# A nanobody against a GreA/GreB C-terminal domain protein

The target is a transcription elongation factor GreA/GreB C-terminal domain-containing protein from Candidatus Hydrogenedentes.

Target sequence: MSTRQIVVTERDCETLHKRIELLTGGVDEDSWSSVRRLNEELNHATILHGEPVPDDVVTMNSSLILQDTQTHRERLCTLVYPGFLSGAPDHISVLSPLGTALLGSRVGETLVYEKDGGERRAVVVDIVYQPEAEGHAFL

Starting nanobody, numbered sequentially along the chain: DVQLQASGGGSVQAGGSLRLSCVASQNIFDKFAVGWYRQVPGSQRERVALIWKENIKYAGSVEGRFTISRDNAKNSIYLQMNNLKPEDSAVYYCRATFSEAYWGQGTQVTVSS

Predicted structure:
């Protein structure tokens, strides 16, 4: 059960539902563990209906710097919709455990996600590009 | 693995200008987020200015006074710092981040009142 509250734009929420429907064919979506995990987060999210998006919130297509809290290594990540994403090592699908944890998170927030059968912790240290802040929400 | 060499620090009086330079050992503008950070002793490093693709982002405290720029042919980025204030005194670092973060050595900037 997720207890955290995230902030998601109405546009991102609507697009996510459409992309999940395309991926699954609209059949047995909740039987996909990744879809179920994301939908649980969305069901408890605060949805922005045209309000200004805080500039420290990770939205779809945002690029950010992520720091692993144990190793302190930092890397660039871009949060992307599910789909055709081959060849881009910085792209993180929103359906991945990390991607679901990233959506709607804020700079400075510690994220917990599953990787390789274990729990990993990371923090968003900076958002280098947020489409909404740049007027690029159509991407 | 990327190596970065920062230079151009120094001492100036408040209101003065400095230009920092950072040269990379390879092309850093295809996919890296590239920029300048600064650190005051006892504090964490903070982002001053950053370029990613066509996007430029500044810390609010330096916006309008500092300008980041790049020269792709020289694998270099620059930070033009105008109207310097004592609060801008720090060690400045250049950084390139993609799968890992690569840091240059710091260059000291000291602004006296």

All structures and binding outcomes here come from computation, and none has been measured.

## Around CDR2

The first variant makes the edit W52I in the binder's CDR2, where the tryptophan packs on target residues S63, L76, V128 and Y129. It is predicted to be severely damaging. No reliable bound arrangement emerges, probably because a short, branched side chain cannot span the patch that the broad ring covers. The starting sequence remains the working design.

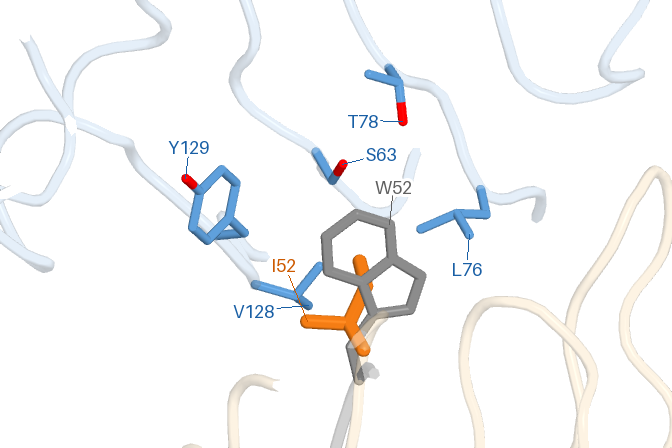
W52I beside target S63, L76, V128 and Y129, with the old side chain gray, the new one orange and target residues blue. Dashes in these pictures mark polar contacts in a single prediction; the text goes by what most predictions agree on, which may be fewer bonds.

The next variant pairs W52F, on that same patch, with V34A in CDR1, where the valine has no steady target contact. This is a poorer predicted binder, and neither edit is kept. F52 reaches the same target residues and A34 makes no steady contact, so the contacts leave the decline unexplained. The smaller ring may cover less surface, or alanine may support the loops less well.

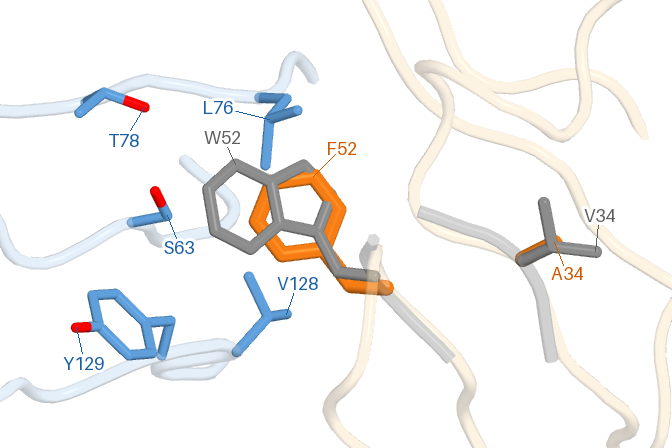
W52F and V34A, with target S63, L76, T78, V128 and Y129.

L50F enlarges a CDR2 leucine that rests against target V128. The edit is expected to hurt badly and is dropped. The model finds no convincing pose, which suggests that a space suited to leucine cannot take a rigid ring.

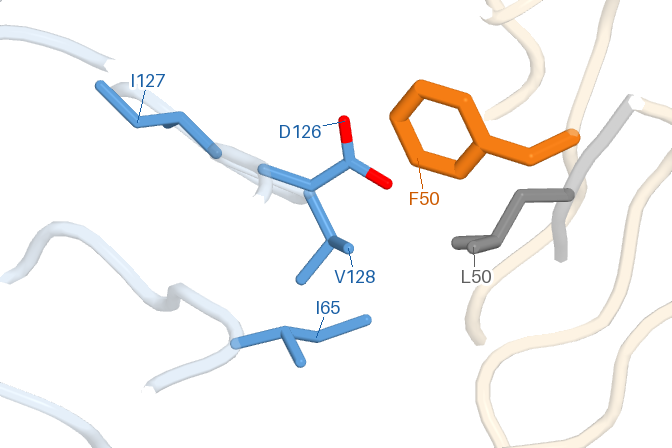
L50F near target I65, D126, I127 and V128.

## CDR3 and the strand around target E74

In CDR3, R95G removes an arginine that forms a salt bridge with target E74. The variant is predicted to be strongly deleterious, so arginine stays. The binding mode becomes uncertain. Glycine offers no charge to pair with E74, and its flexibility may also loosen the base of the loop.

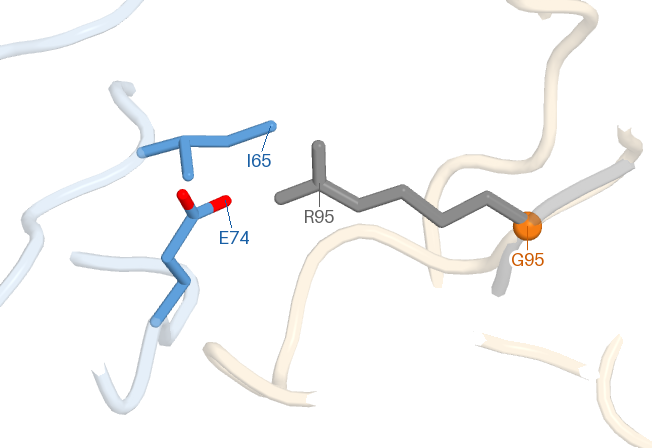
R95G, laid onto the earlier design's pose, with target I65 and E74.

F98Y adds a hydroxyl to a CDR3 residue that packs on target P89 and D90 and makes a backbone-to-backbone hydrogen bond with target L76. This variant is a better predicted binder and becomes the working design. Y98 keeps the backbone bond but shows no steady packing on P89 or D90 in this model, so the contacts do not account for the gain. A ring with a polar tip may suit the surroundings of the acidic D90.

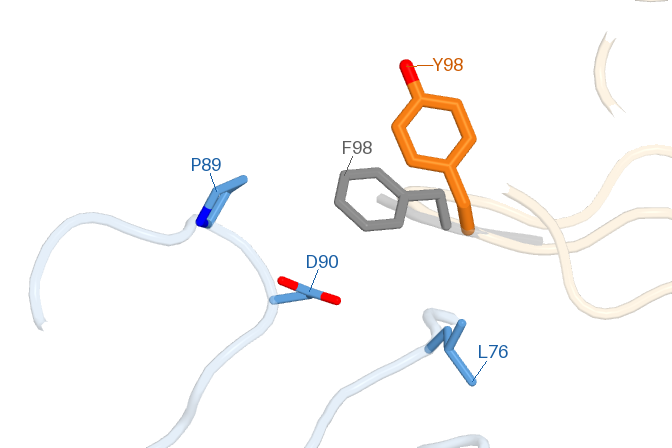
F98Y alongside target L76, P89 and D90.

R95K exchanges the binder's arginine, the salt-bridge partner of target E74, for another positive residue. The edit is predicted to be advantageous and joins F98Y in the working design. K95 preserves the bridge, and binder T97 and A101 now pack on E74 too. Lysine plausibly supplies the charge that glycine lacks, while its slimmer tip lets the loop settle closer than arginine does.

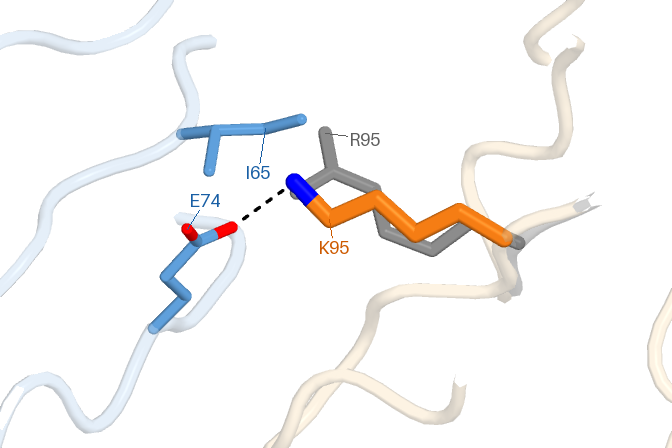
R95K with target I65 and E74.

T97I replaces a CDR3 threonine lying against target I65, E74 and R75. The predicted effect is neutral, and threonine is retained. I97 touches the same residues, while binder A101 loses its packing on E74. Both side chains branch near the backbone, so shape may matter more here than the hydroxyl.

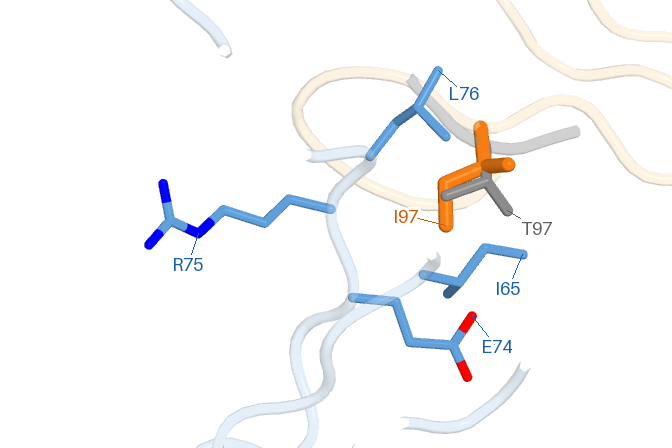
T97I among target I65, E74, R75 and L76.

Further along CDR3, A101P changes an alanine that packs on target E74. Predicted to be highly damaging, it is discarded. P101 still touches E74, so the loss of that contact is not the explanation. Proline restricts the backbone and has no amide hydrogen, which may spoil a stretch that, in the starting design, hydrogen-bonds to the E74 backbone.

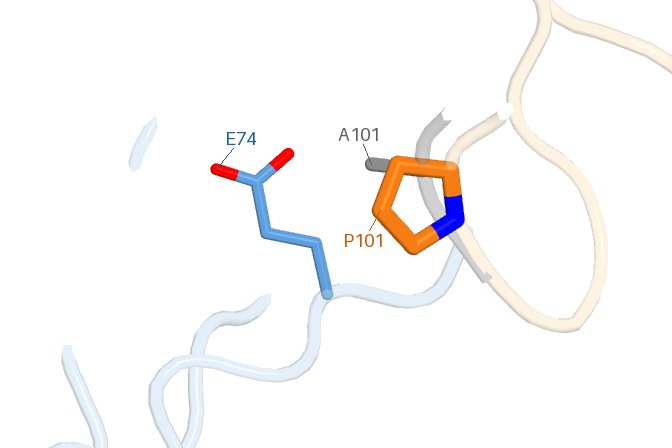
A101P next to target E74.

E100Q removes the charge from a CDR3 glutamate that only grazes target R73 and E74 in the working design. It is predicted to be tolerated, without a gain, and is not adopted. Q100 makes a backbone-to-backbone hydrogen bond with E74. The glutamate's salt bridge to R73, seen in the starting design, therefore seems to contribute little.

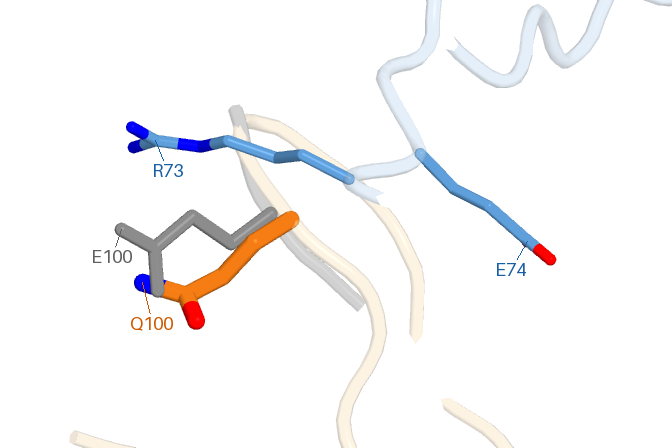
E100Q near target R73 and E74.

A101S gives a hydroxyl to the binder alanine resting on target E74. The edit is expected neither to help nor to hurt, so alanine stays. S101 keeps the packing and hydrogen-bonds to E74, both backbone to backbone and through a further bond. New hydrogen bonds need not pay, since polar groups must give up water to form them.

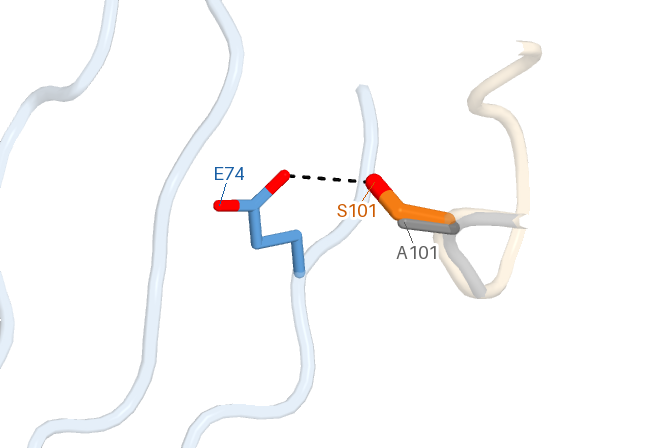
A101S next to target E74.

## CDR2 and the target's D126–Y129 strand

K57D reverses the charge of a CDR2 lysine that forms a salt bridge with target D126 and a hydrogen bond to the backbone of target I127. The variant is a far poorer predicted binder and is set aside. D57 makes no steady contact, and a new hydrogen bond from binder Y37 to D126 does not compensate. Aspartate probably repels D126, and it cannot donate a hydrogen bond as lysine does.

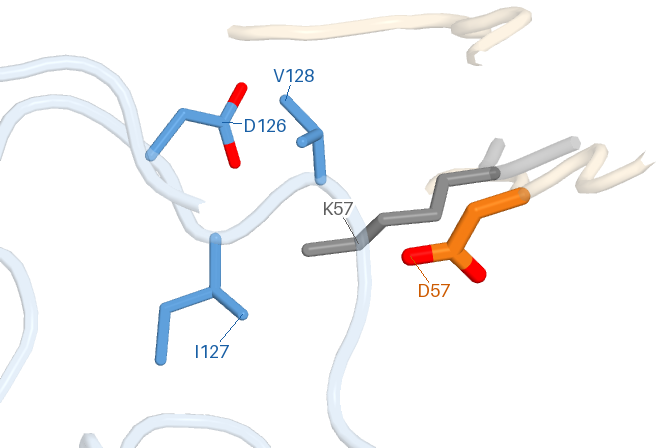
K57D with target D126, I127 and V128.

W52V puts valine in place of the binder tryptophan that covers target S63, L76, V128 and Y129. This is expected to hurt severely, and the working design is unchanged. V52 reaches only V128, and binder T97 loses target I65. Binder Y98 gains packing on target P89 and a hydrogen bond to D90, but these apparently cannot offset the uncovered patch. As with isoleucine, the side chain seems too small.

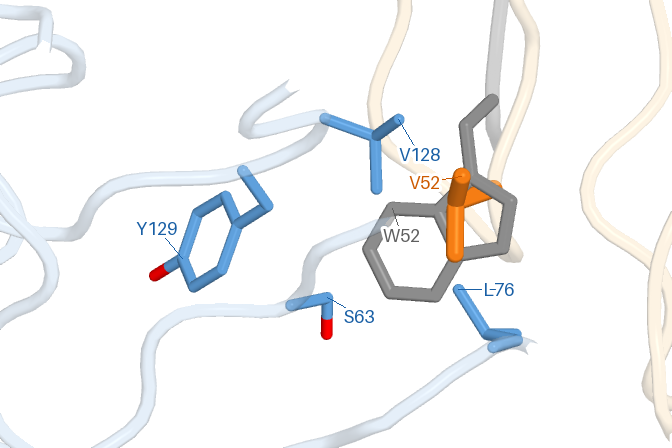
W52V with target S63, L76, V128 and Y129.

## Across CDR2 and CDR3

Another variant combines N55Y with the reversion Y98F. In CDR2, N55 packs on target Y129. In CDR3, Y98 now packs on target L76 and D90 and keeps its backbone bond to L76. The pair is predicted to be neutral and is not carried forward. Y55 extends from Y129 to target E134 and H136, while F98 holds L76 but loses D90. Given the earlier benefit of F98Y, a gain at 55 may cancel a loss at 98, though this variant cannot separate them.

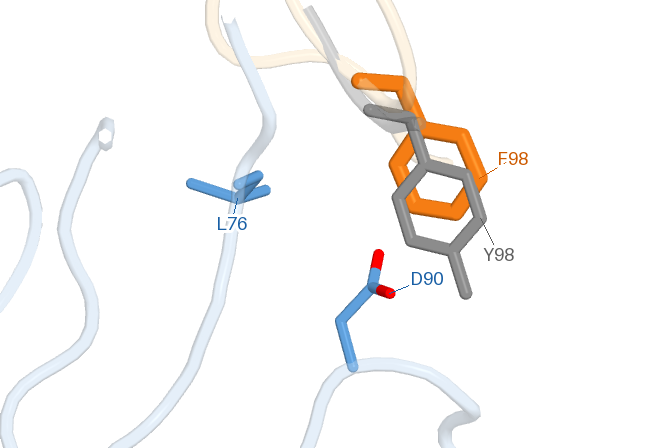
Y98F with target L76 and D90.

W52Y comes together with S99V. The binder's tryptophan covers target S63, L76, V128 and Y129, while its CDR3 serine only brushes target E74 and R75. The combination is predicted to be beneficial, and both edits enter the working design.

Y52 keeps the whole patch and adds a hydrogen bond to S63, and V99 packs on target P89. Binder Y98 gains packing on P89 and a hydrogen bond to target D90. Binder T97 and A101 stop packing on target E74, but A101 regains its backbone bond there. A ring with a polar tip could suit the patch, and valine could steady CDR3 against P89, but neither edit can be credited alone.

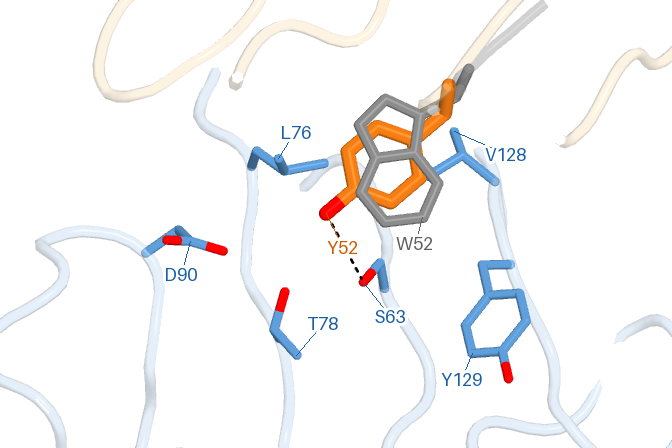
W52Y with target S63, L76, T78, D90, V128 and Y129.

Y52E places a carboxylate where the binder's tyrosine bonds to target S63 and packs on S63, L76, V128 and Y129. The edit is predicted to be strongly deleterious, so tyrosine stays. E52 touches only V128, and binder Y98 loses its packing on L76. Glutamate likely fails both because it lacks a broad face and because charge is costly to bury against nonpolar residues.

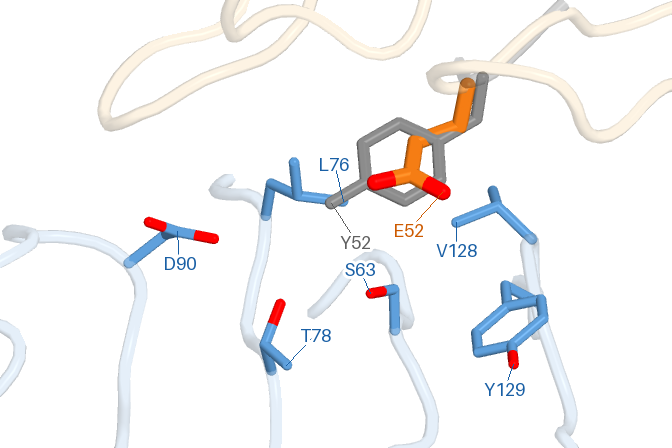
Y52E with target S63, L76, T78, D90, V128 and Y129.

## What the target wants from a binder

The best design carries W52Y, R95K, F98Y and S99V. It is a far better predicted binder than the start, with a confidently modelled interface.

Final sequence: DVQLQASGGGSVQAGGSLRLSCVASQNIFDKFAVGWYRQVPGSQRERVALIYKENIKYAGSVEGRFTISRDNAKNSIYLQMNNLKPEDSAVYYCKATYVEAYWGQGTQVTVSS

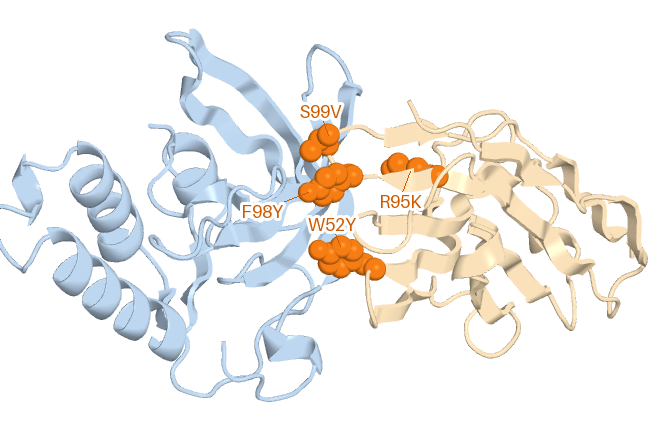
The whole final complex, with the target pale blue, the binder pale orange and the side chains that differ from the start as orange spheres.

The predictions favor an aromatic ring at binder position 52, spread over target S63, L76, V128 and Y129. Tryptophan serves, and tyrosine appears in the best design, whereas isoleucine, valine and glutamate fare much worse. Next to it, position 50 favors leucine over phenylalanine against target V128.

They also favor positive charges facing the target's acids: lysine at binder 57 for D126, which framework R47 also engages, and lysine over arginine at 95 for E74. Reversing the charge at 57 or cutting 95 back to glycine carries a large predicted cost.

Along CDR3, the models favor backbone pairing with target E74 and L76, and tyrosine at 98 near target P89 and D90. Valine at 99 fits there too, though its support comes only from a paired edit. Position 97 accepts threonine or isoleucine, 100 accepts glutamate or glutamine, and 101 accepts alanine or serine, with proline the residue to avoid.